Interviewer: The target is an inhibitor of cysteine peptidase from Armatimonas, with this sequence: MQNKPRVITEADQGKEIKLRLGETFTIQLAANPTTGYSWYLLTGPAPWTPVSRKYVTDPHKPNLTGVGGKETFTFKAESVGGGFLRLLYLRGFEEKINTDKAFQVRIVVQK

The starting binder is a nanobody: QVQLQESGGGLVQPGGSLRLSCAASGTGIMSYLMGWYRQAPGKERELVASIGYFGEAKYAESVEGRFTISRDNVKNTLYLQMNSLKPEDTAMYYCRDFDTRSWGQGTQVTVSS

Modelled complex:
Amino acid sequence: MQNKPRVITEADQGKEIKLRLGETFTIQLAANPTTGYSWYLLTGPAPWTPVSRKYVTDPHKPNLTGVGGKETFTFKAESVGGGFLRLLYLRGFEEKINTDKAFQVRIVVQK
Amino acid sequence: QVQLQESGGGLVQPGGSLRLSCAASGTGIMSYLMGWYRQAPGKERELVASIGYFGEAKYAESVEGRFTISRDNVKNTLYLQMNSLKPEDTAMYYCRDFDTRSWGQGTQVTVSS
Repeated sequence: MQNKPRVITEADQGKEIKLRLGETFTIQLAANPTTGYSWYLLTGPAPWTPVSRKYVTDPHKPNLTGVGGKETFTFKAESVGGGFLRLLYLRGFEEKINTDKAFQVRIVVQK
Repeated sequence: QVQLQESGGGLVQPGGSLRLSCAASGTGIMSYLMGWYRQAPGKERELVASIGYFGEAKYAESVEGRFTISRDNVKNTLYLQMNSLKPEDTAMYYCRDFDTRSWGQGTQVTVSS
């Protein structure tokens, strides 16, 4: 139970998150891909390494369509240091950053 | 500051193929969101393809099915495989780092009989 990865969500927007070297952590963000939008990692390079991305539909009745869910990004804290982790929620080929559709935390990795 | 350098352009006949590369120089490292743009003479620079860290690719309609964007996160290199080239693909091609907003110097692609 204490070995479960740290989970970071919208509630952590703008916060500083302290992690230990070698820790696996996740960022879970609300998303609805039926709208054509997806979360994209923006910031690199950093004291973490992205490991995977997946989408999980929220619990719902089987006959519902268009239901949203969570995009889950998994990372490993691979070096000591700090940095911002930023994601953008984008549709298509958007070049302009809309801060209302952005997520950011500061990650600090310590031994 | 990341500095990007494109390569792989050239003169090719219609129907031919080219593979473009973009590498960061010096101590720069590419961000997680990268793209290829092109600019034909007398036209504005247009986005051709973009790619996220996990290979989440998107393409302009005019190139979908013919072009493939890819990246090698170990080599810190961005690629554009261009197949079935047409004269209208003639342009200067640029890579773009969306986080730093950096551009490369460009590589010329000319498709001509």

Where is the site?

Designer: It spans target strand residues Tyr40, Leu41, Trp48 to Arg53, Phe73 and Leu90, and loop residues Leu42 to Pro45, Arg91 to Glu95 and Ile97. Numbering is sequential along each chain, with no antibody scheme. Every structure and verdict on binding here comes from computation, not experiment. Each step edits the best design so far, the template.

Interviewer: The first edit is p.Phe54His. What happens?

Designer: Binder Phe54, in CDR2, lies against target Leu41, Pro50, Val51, Ser52, Arg53 and Phe73. With histidine, predicted affinity decreases sharply. The variant has no reliable placement, so its contacts are unknown. A smaller, more polar ring probably suits this partly hydrophobic patch poorly.

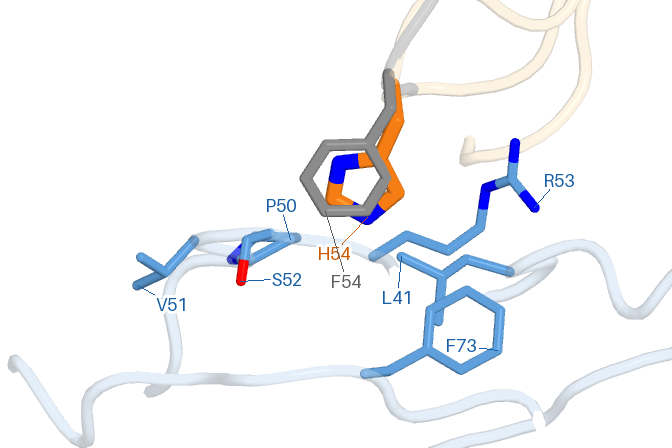
The p.Phe54His variant overlaid on the template's pose, with the old side chain gray, the new one orange, and target residues including Leu41, Pro50 and Phe73 blue. The close-ups each come from a single predicted structure, whose polar contacts are dashed; the discussion ignores those that don't recur across predictions.

Interviewer: What about p.Leu33Ile, in CDR1?

Designer: Binder Leu33 only grazes target Tyr40, Leu41, Leu42 and Leu90. The isomer comes out level in the prediction, so leucine stays. Isoleucine meets target Tyr40 and Phe93, and binder Ser50 and Phe98 also reach Phe93. However, binder Tyr32 loses its backbone hydrogen bond to target Leu42, and binder Phe54 loses touch with target Leu41. Gains and losses may cancel.

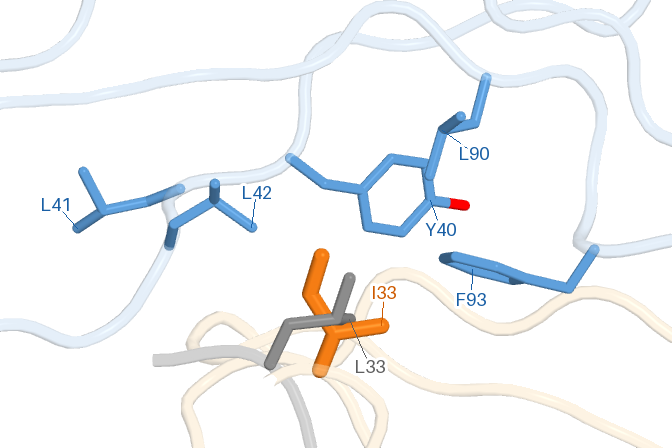
The p.Leu33Ile edit beside target Tyr40, Leu90 and Phe93.

Interviewer: How does p.Ser50Asp fare?

Designer: Binder Ser50, in CDR2, has only marginal contact with target Phe93. Aspartate is inferior by the score. No dependable pose emerges, but a charge so near an aromatic ring may lose its surrounding water without finding a partner.

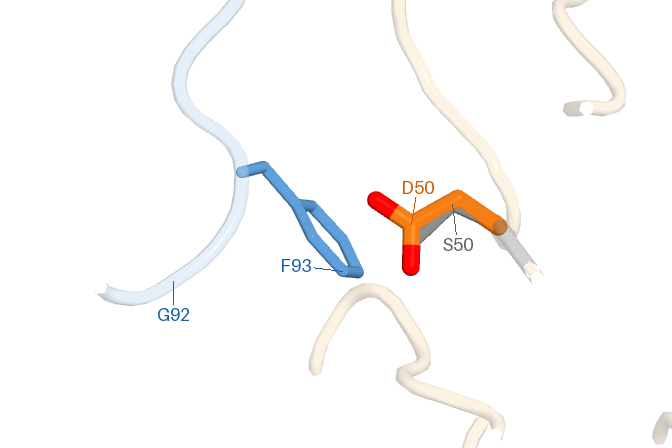
The p.Ser50Asp variant overlaid on the template's pose, near target Gly92 and Phe93.

Interviewer: And p.Tyr59Ser, further along CDR2?

Designer: Binder Tyr59 just brushes target Phe93. Predicted affinity is about the same, and the template stands. Serine is equally peripheral, which suggests that the ring contributes little. The backbone bond between binder Tyr32 and target Leu42 disappears without evident cost.

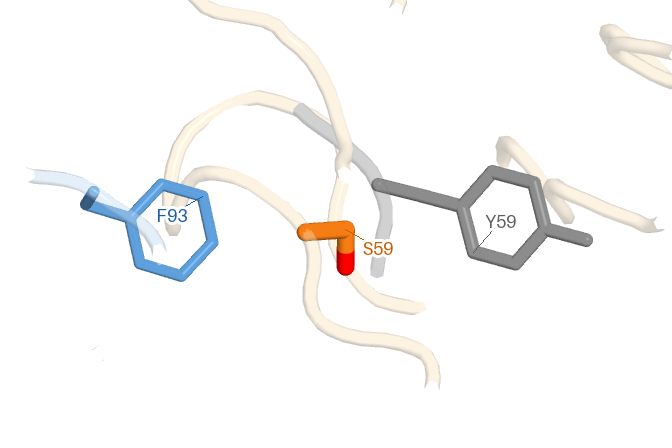
The p.Tyr59Ser edit beside target Phe93.

Interviewer: What does p.Phe54Leu do?

Designer: It replaces the binder ring that covers target Leu41, Phe73 and Pro50 to Arg53. The modelled interaction gets weaker, and the pose is uncertain. Since leucine is hydrophobic too, I infer that this patch favors phenylalanine's broad, flat shape as well as its nonpolar character.

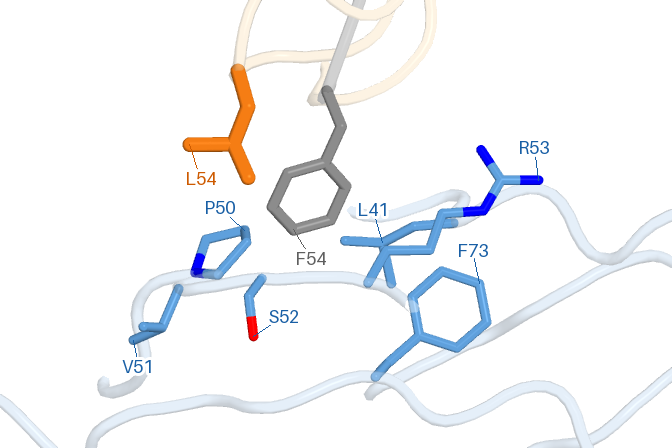
The p.Phe54Leu edit among target Leu41, Pro50, Arg53 and Phe73.

Interviewer: The next step is p.Tyr59Phe. How does it compare?

Designer: This takes the hydroxyl off a binder residue that hardly reaches target Phe93. It ties with the template by the score and is not kept. Phenylalanine remains at the margin. Binder Leu33 gains contact with target Leu42 and binder Asp99 forms a salt bridge with target Arg86, while binder Tyr32 loses its backbone bond. Position 59 seems to matter little.

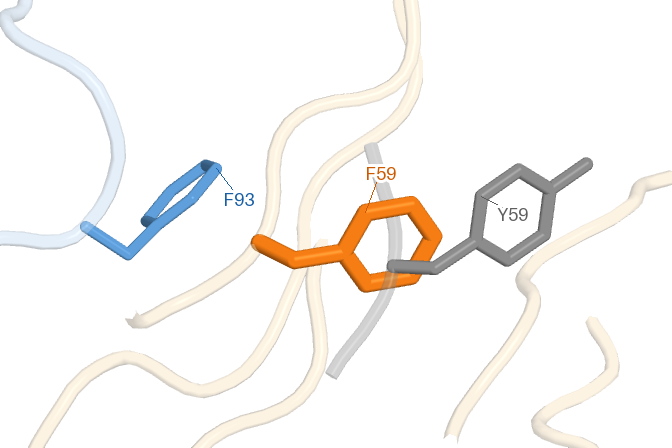
The p.Tyr59Phe edit beside target Phe93.

Interviewer: What about p.Asp99Pro, in CDR3?

Designer: Binder Asp99 rests against target Leu42. The modelled interaction is essentially unchanged, so aspartate stays. Proline keeps that contact, suggesting that the charge is dispensable. Binder Tyr32 again loses its backbone bond, and binder Phe54 its contact with target Leu41.

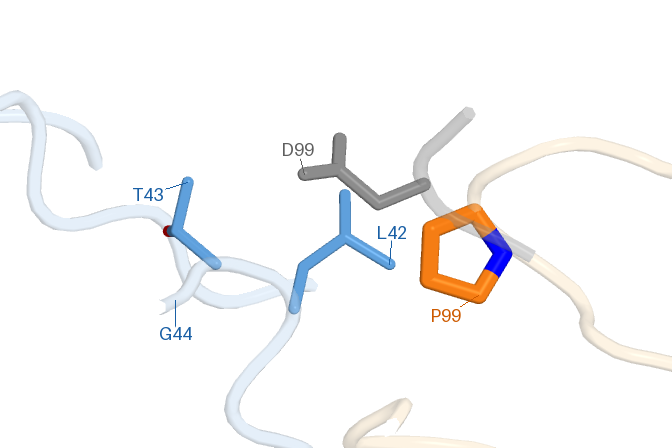
The p.Asp99Pro edit near target Leu42, Thr43 and Gly44.

Interviewer: What follows from p.Tyr32Lys?

Designer: Binder Tyr32, in CDR1, lies along target Leu41, Leu42, Thr43, Gly44 and Pro50, with its backbone hydrogen-bonded to that of Leu42. Lysine comes out behind in the prediction. The complex cannot be modelled with confidence, but a flexible, charged chain is probably a poor substitute for a ring spread across this surface.

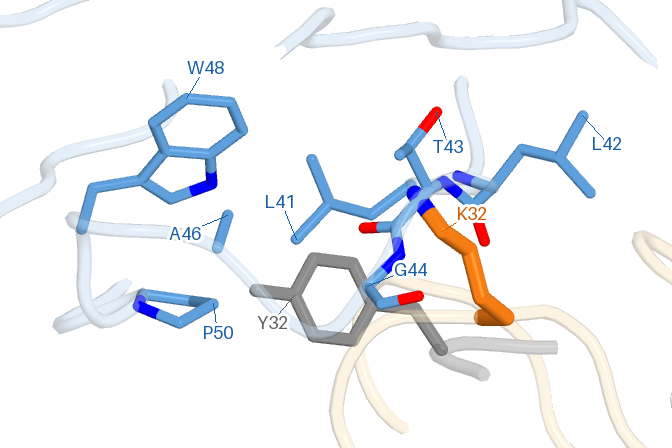
The p.Tyr32Lys variant overlaid on the template's pose, near target Leu41 to Gly44, Trp48 and Pro50.

Interviewer: And p.Tyr32Asn?

Designer: The same binder tyrosine, against target Leu41 to Gly44 and Pro50, gives way to a neutral amide. Predicted affinity decreases, with no trustworthy pose. Both a charged and a neutral replacement fall short, so losing the large aromatic side chain is the likely common cause.

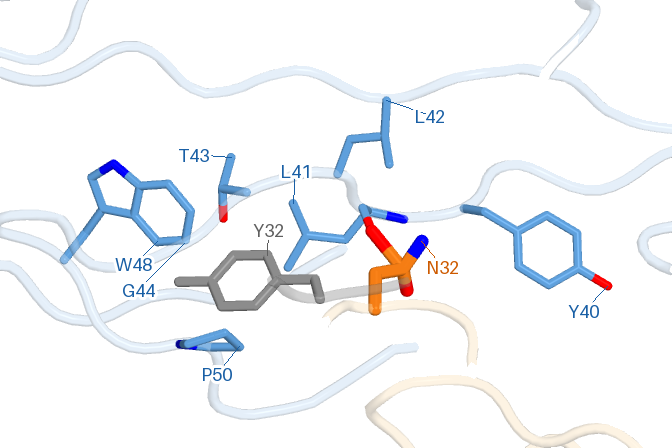
The p.Tyr32Asn edit near target Tyr40 to Gly44, Trp48 and Pro50.

Interviewer: How does p.Leu33Met turn out?

Designer: Binder Leu33 sits loosely by target Tyr40, Leu41, Leu42 and Leu90. Methionine leaves predicted affinity about where it is and is not adopted. It reaches target Tyr40 and Leu90, and binder Tyr32 meets target Trp48, but binder Phe54 parts from target Leu41. The cost of ordering a flexible chain may offset the closer fit.

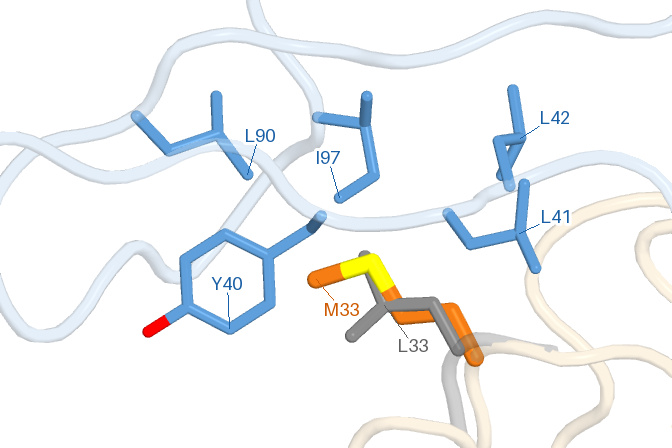
The p.Leu33Met edit beside target Tyr40, Leu90 and Ile97.

Interviewer: What about p.Ile29Leu?

Designer: Binder Ile29, in CDR1, touches target Pro45. The two designs are level by the score, and isoleucine stays. Leucine makes the same contact, so either hydrophobic shape appears to serve.

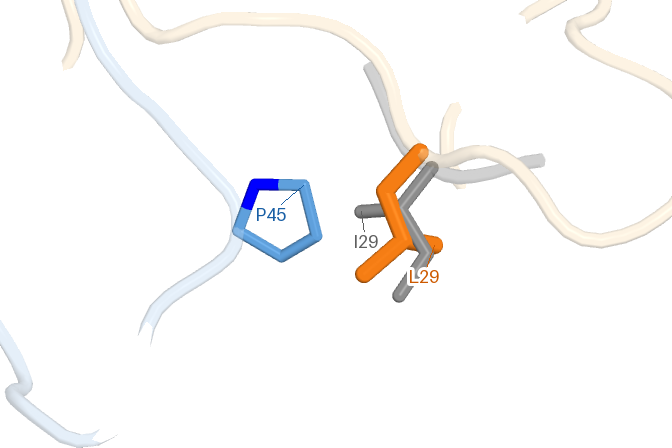
The p.Ile29Leu edit beside target Pro45.

Interviewer: What happens with p.Leu33Asn?

Designer: The binder leucine skims target Tyr40 and leucines 41, 42 and 90. With asparagine, the modelled interaction gets weaker. Its placement is unresolved, though a polar amide would probably find few hydrogen-bond partners among these largely nonpolar side chains.

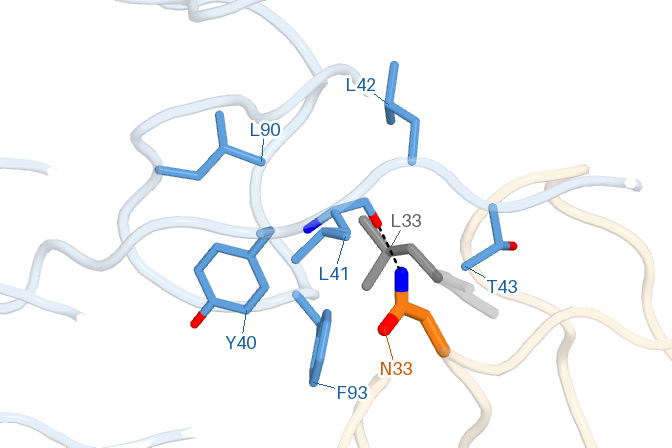
The p.Leu33Asn edit near target Tyr40, Leu42, Leu90 and Phe93.

Interviewer: And with p.Leu33Phe?

Designer: Again the starting point is binder Leu33's light contact with target Tyr40, Leu41, Leu42 and Leu90. Phenylalanine comes out ahead in the prediction, and this design becomes the template. The ring settles against target Tyr40 and Leu90. Methionine reaches those same residues without benefit, so the gain plausibly comes from filling the space with a larger, rigid, flat group.

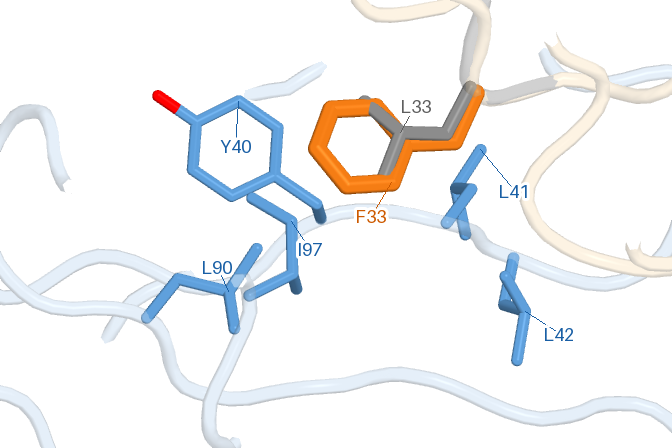
The p.Leu33Phe edit beside target Tyr40, Leu90 and Ile97.

Interviewer: How does p.Glu56Ser compare with that template?

Designer: Binder Glu56, in CDR2, lies against target Arg53 and forms a salt bridge with it. Serine is far inferior by the score and yields no reliable pose. Being short and neutral, it cannot supply the charge pairing, which probably explains the drop.

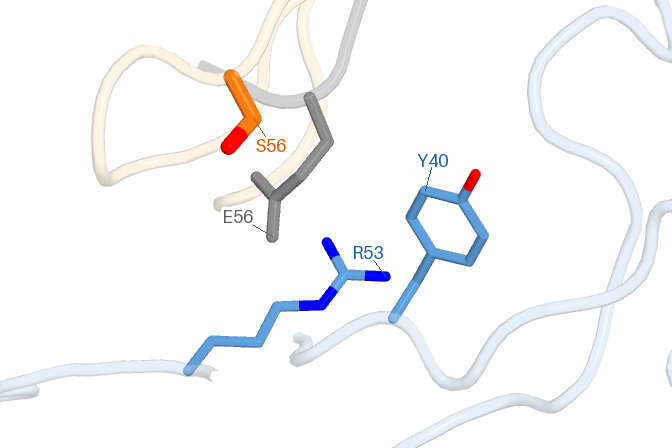
The p.Glu56Ser edit near target Tyr40 and Arg53.

Interviewer: What does p.Phe33Val do?

Designer: It removes the binder ring resting on target Tyr40 and Leu90. Predicted affinity decreases steeply. The new contacts are uncertain, but valine, though hydrophobic, is presumably too short to span the gap.

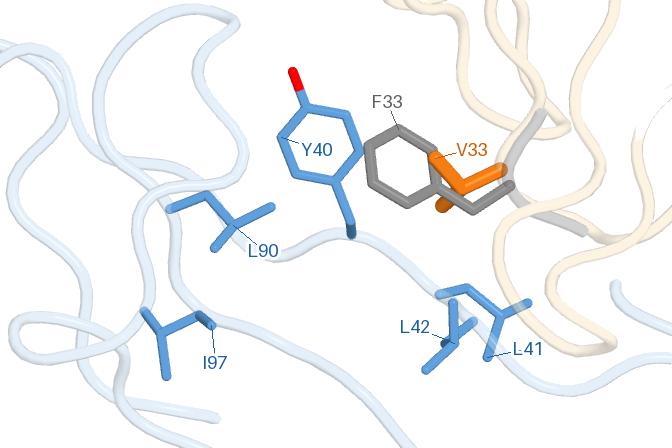
The p.Phe33Val edit beside target Tyr40, Leu90 and Ile97.

Interviewer: What about p.Phe98Tyr, in CDR3?

Designer: Binder Phe98 leans on target Ile97. With tyrosine, predicted affinity increases greatly, and the edit joins Phe33 in the template. Tyr98 keeps the Ile97 contact and adds a hydrogen bond to the backbone of target Glu94. Binder Tyr37 now bonds to that backbone too, binder Tyr32 hydrogen-bonds to target Trp48, and binder Phe33 reaches target Gly92. The added hydroxyl may anchor the target loop and help the wider interface settle.

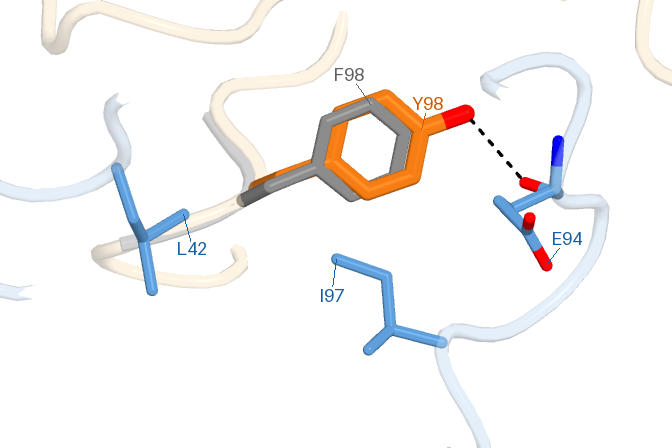
The p.Phe98Tyr edit near target Leu42, Glu94 and Ile97.

Interviewer: How does p.Phe33Met fare in this setting?

Designer: Binder Phe33 now contacts target Tyr40, Leu90, Gly92 and Ile97. Methionine comes out far behind in the prediction, so phenylalanine stays. The new side chain keeps target Tyr40 and Leu90 but trades Gly92 and Ile97 for Phe93, which binder Ser50 also meets. Binder Tyr32 loses its backbone bond to target Leu42, and binder Leu47 loses both its packing and its backbone hydrogen bond with target Glu95. The ring seems to support contacts well beyond its own.

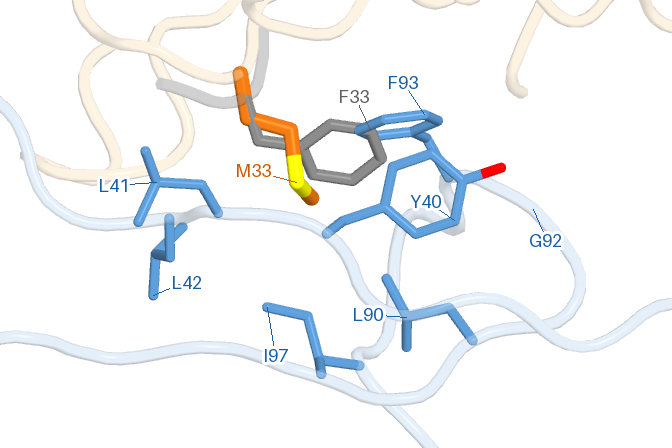
The p.Phe33Met edit among target Tyr40, Leu90, Gly92, Phe93 and Ile97.

Interviewer: Which design is best overall?

Designer: The one carrying p.Leu33Phe and p.Phe98Tyr. It is far superior to the start by the score, although its predicted interface is only moderately confident. Its sequence is: QVQLQESGGGLVQPGGSLRLSCAASGTGIMSYFMGWYRQAPGKERELVASIGYFGEAKYAESVEGRFTISRDNVKNTLYLQMNSLKPEDTAMYYCRDYDTRSWGQGTQVTVSS

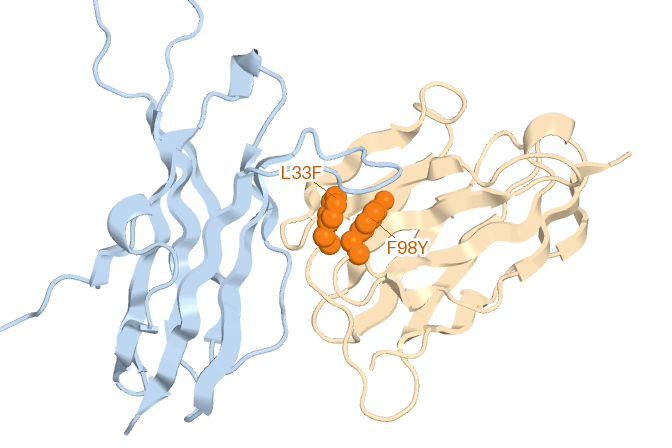
The whole final complex, with the target pale blue, the binder pale orange, and the side chains from p.Leu33Phe and p.Phe98Tyr as orange spheres.

Interviewer: So what does this target want from a binder?

Designer: The predictions favor aromatic side chains backed by well-placed polar bonds. Binder position 33 prefers phenylalanine against target Tyr40 and Leu90, and position 54 prefers it against target Leu41, Pro50 and Phe73. Tyrosine suits binder position 32, along target Leu41 to Gly44, and position 98, where it can bond to the backbone of target Glu94. Glutamate at binder position 56 pairs with target Arg53. Binder framework residues Tyr37 and Leu47 also hold the target loop around Glu94 and Glu95, though no edit tests them.

Binder positions 29, 59 and 99 tolerate the replacements tried, without gain. The predictions argue against smaller or more polar substitutes for the rings at 32, 33 and 54, against aspartate at 50, and against giving up the acidic side chain at 56.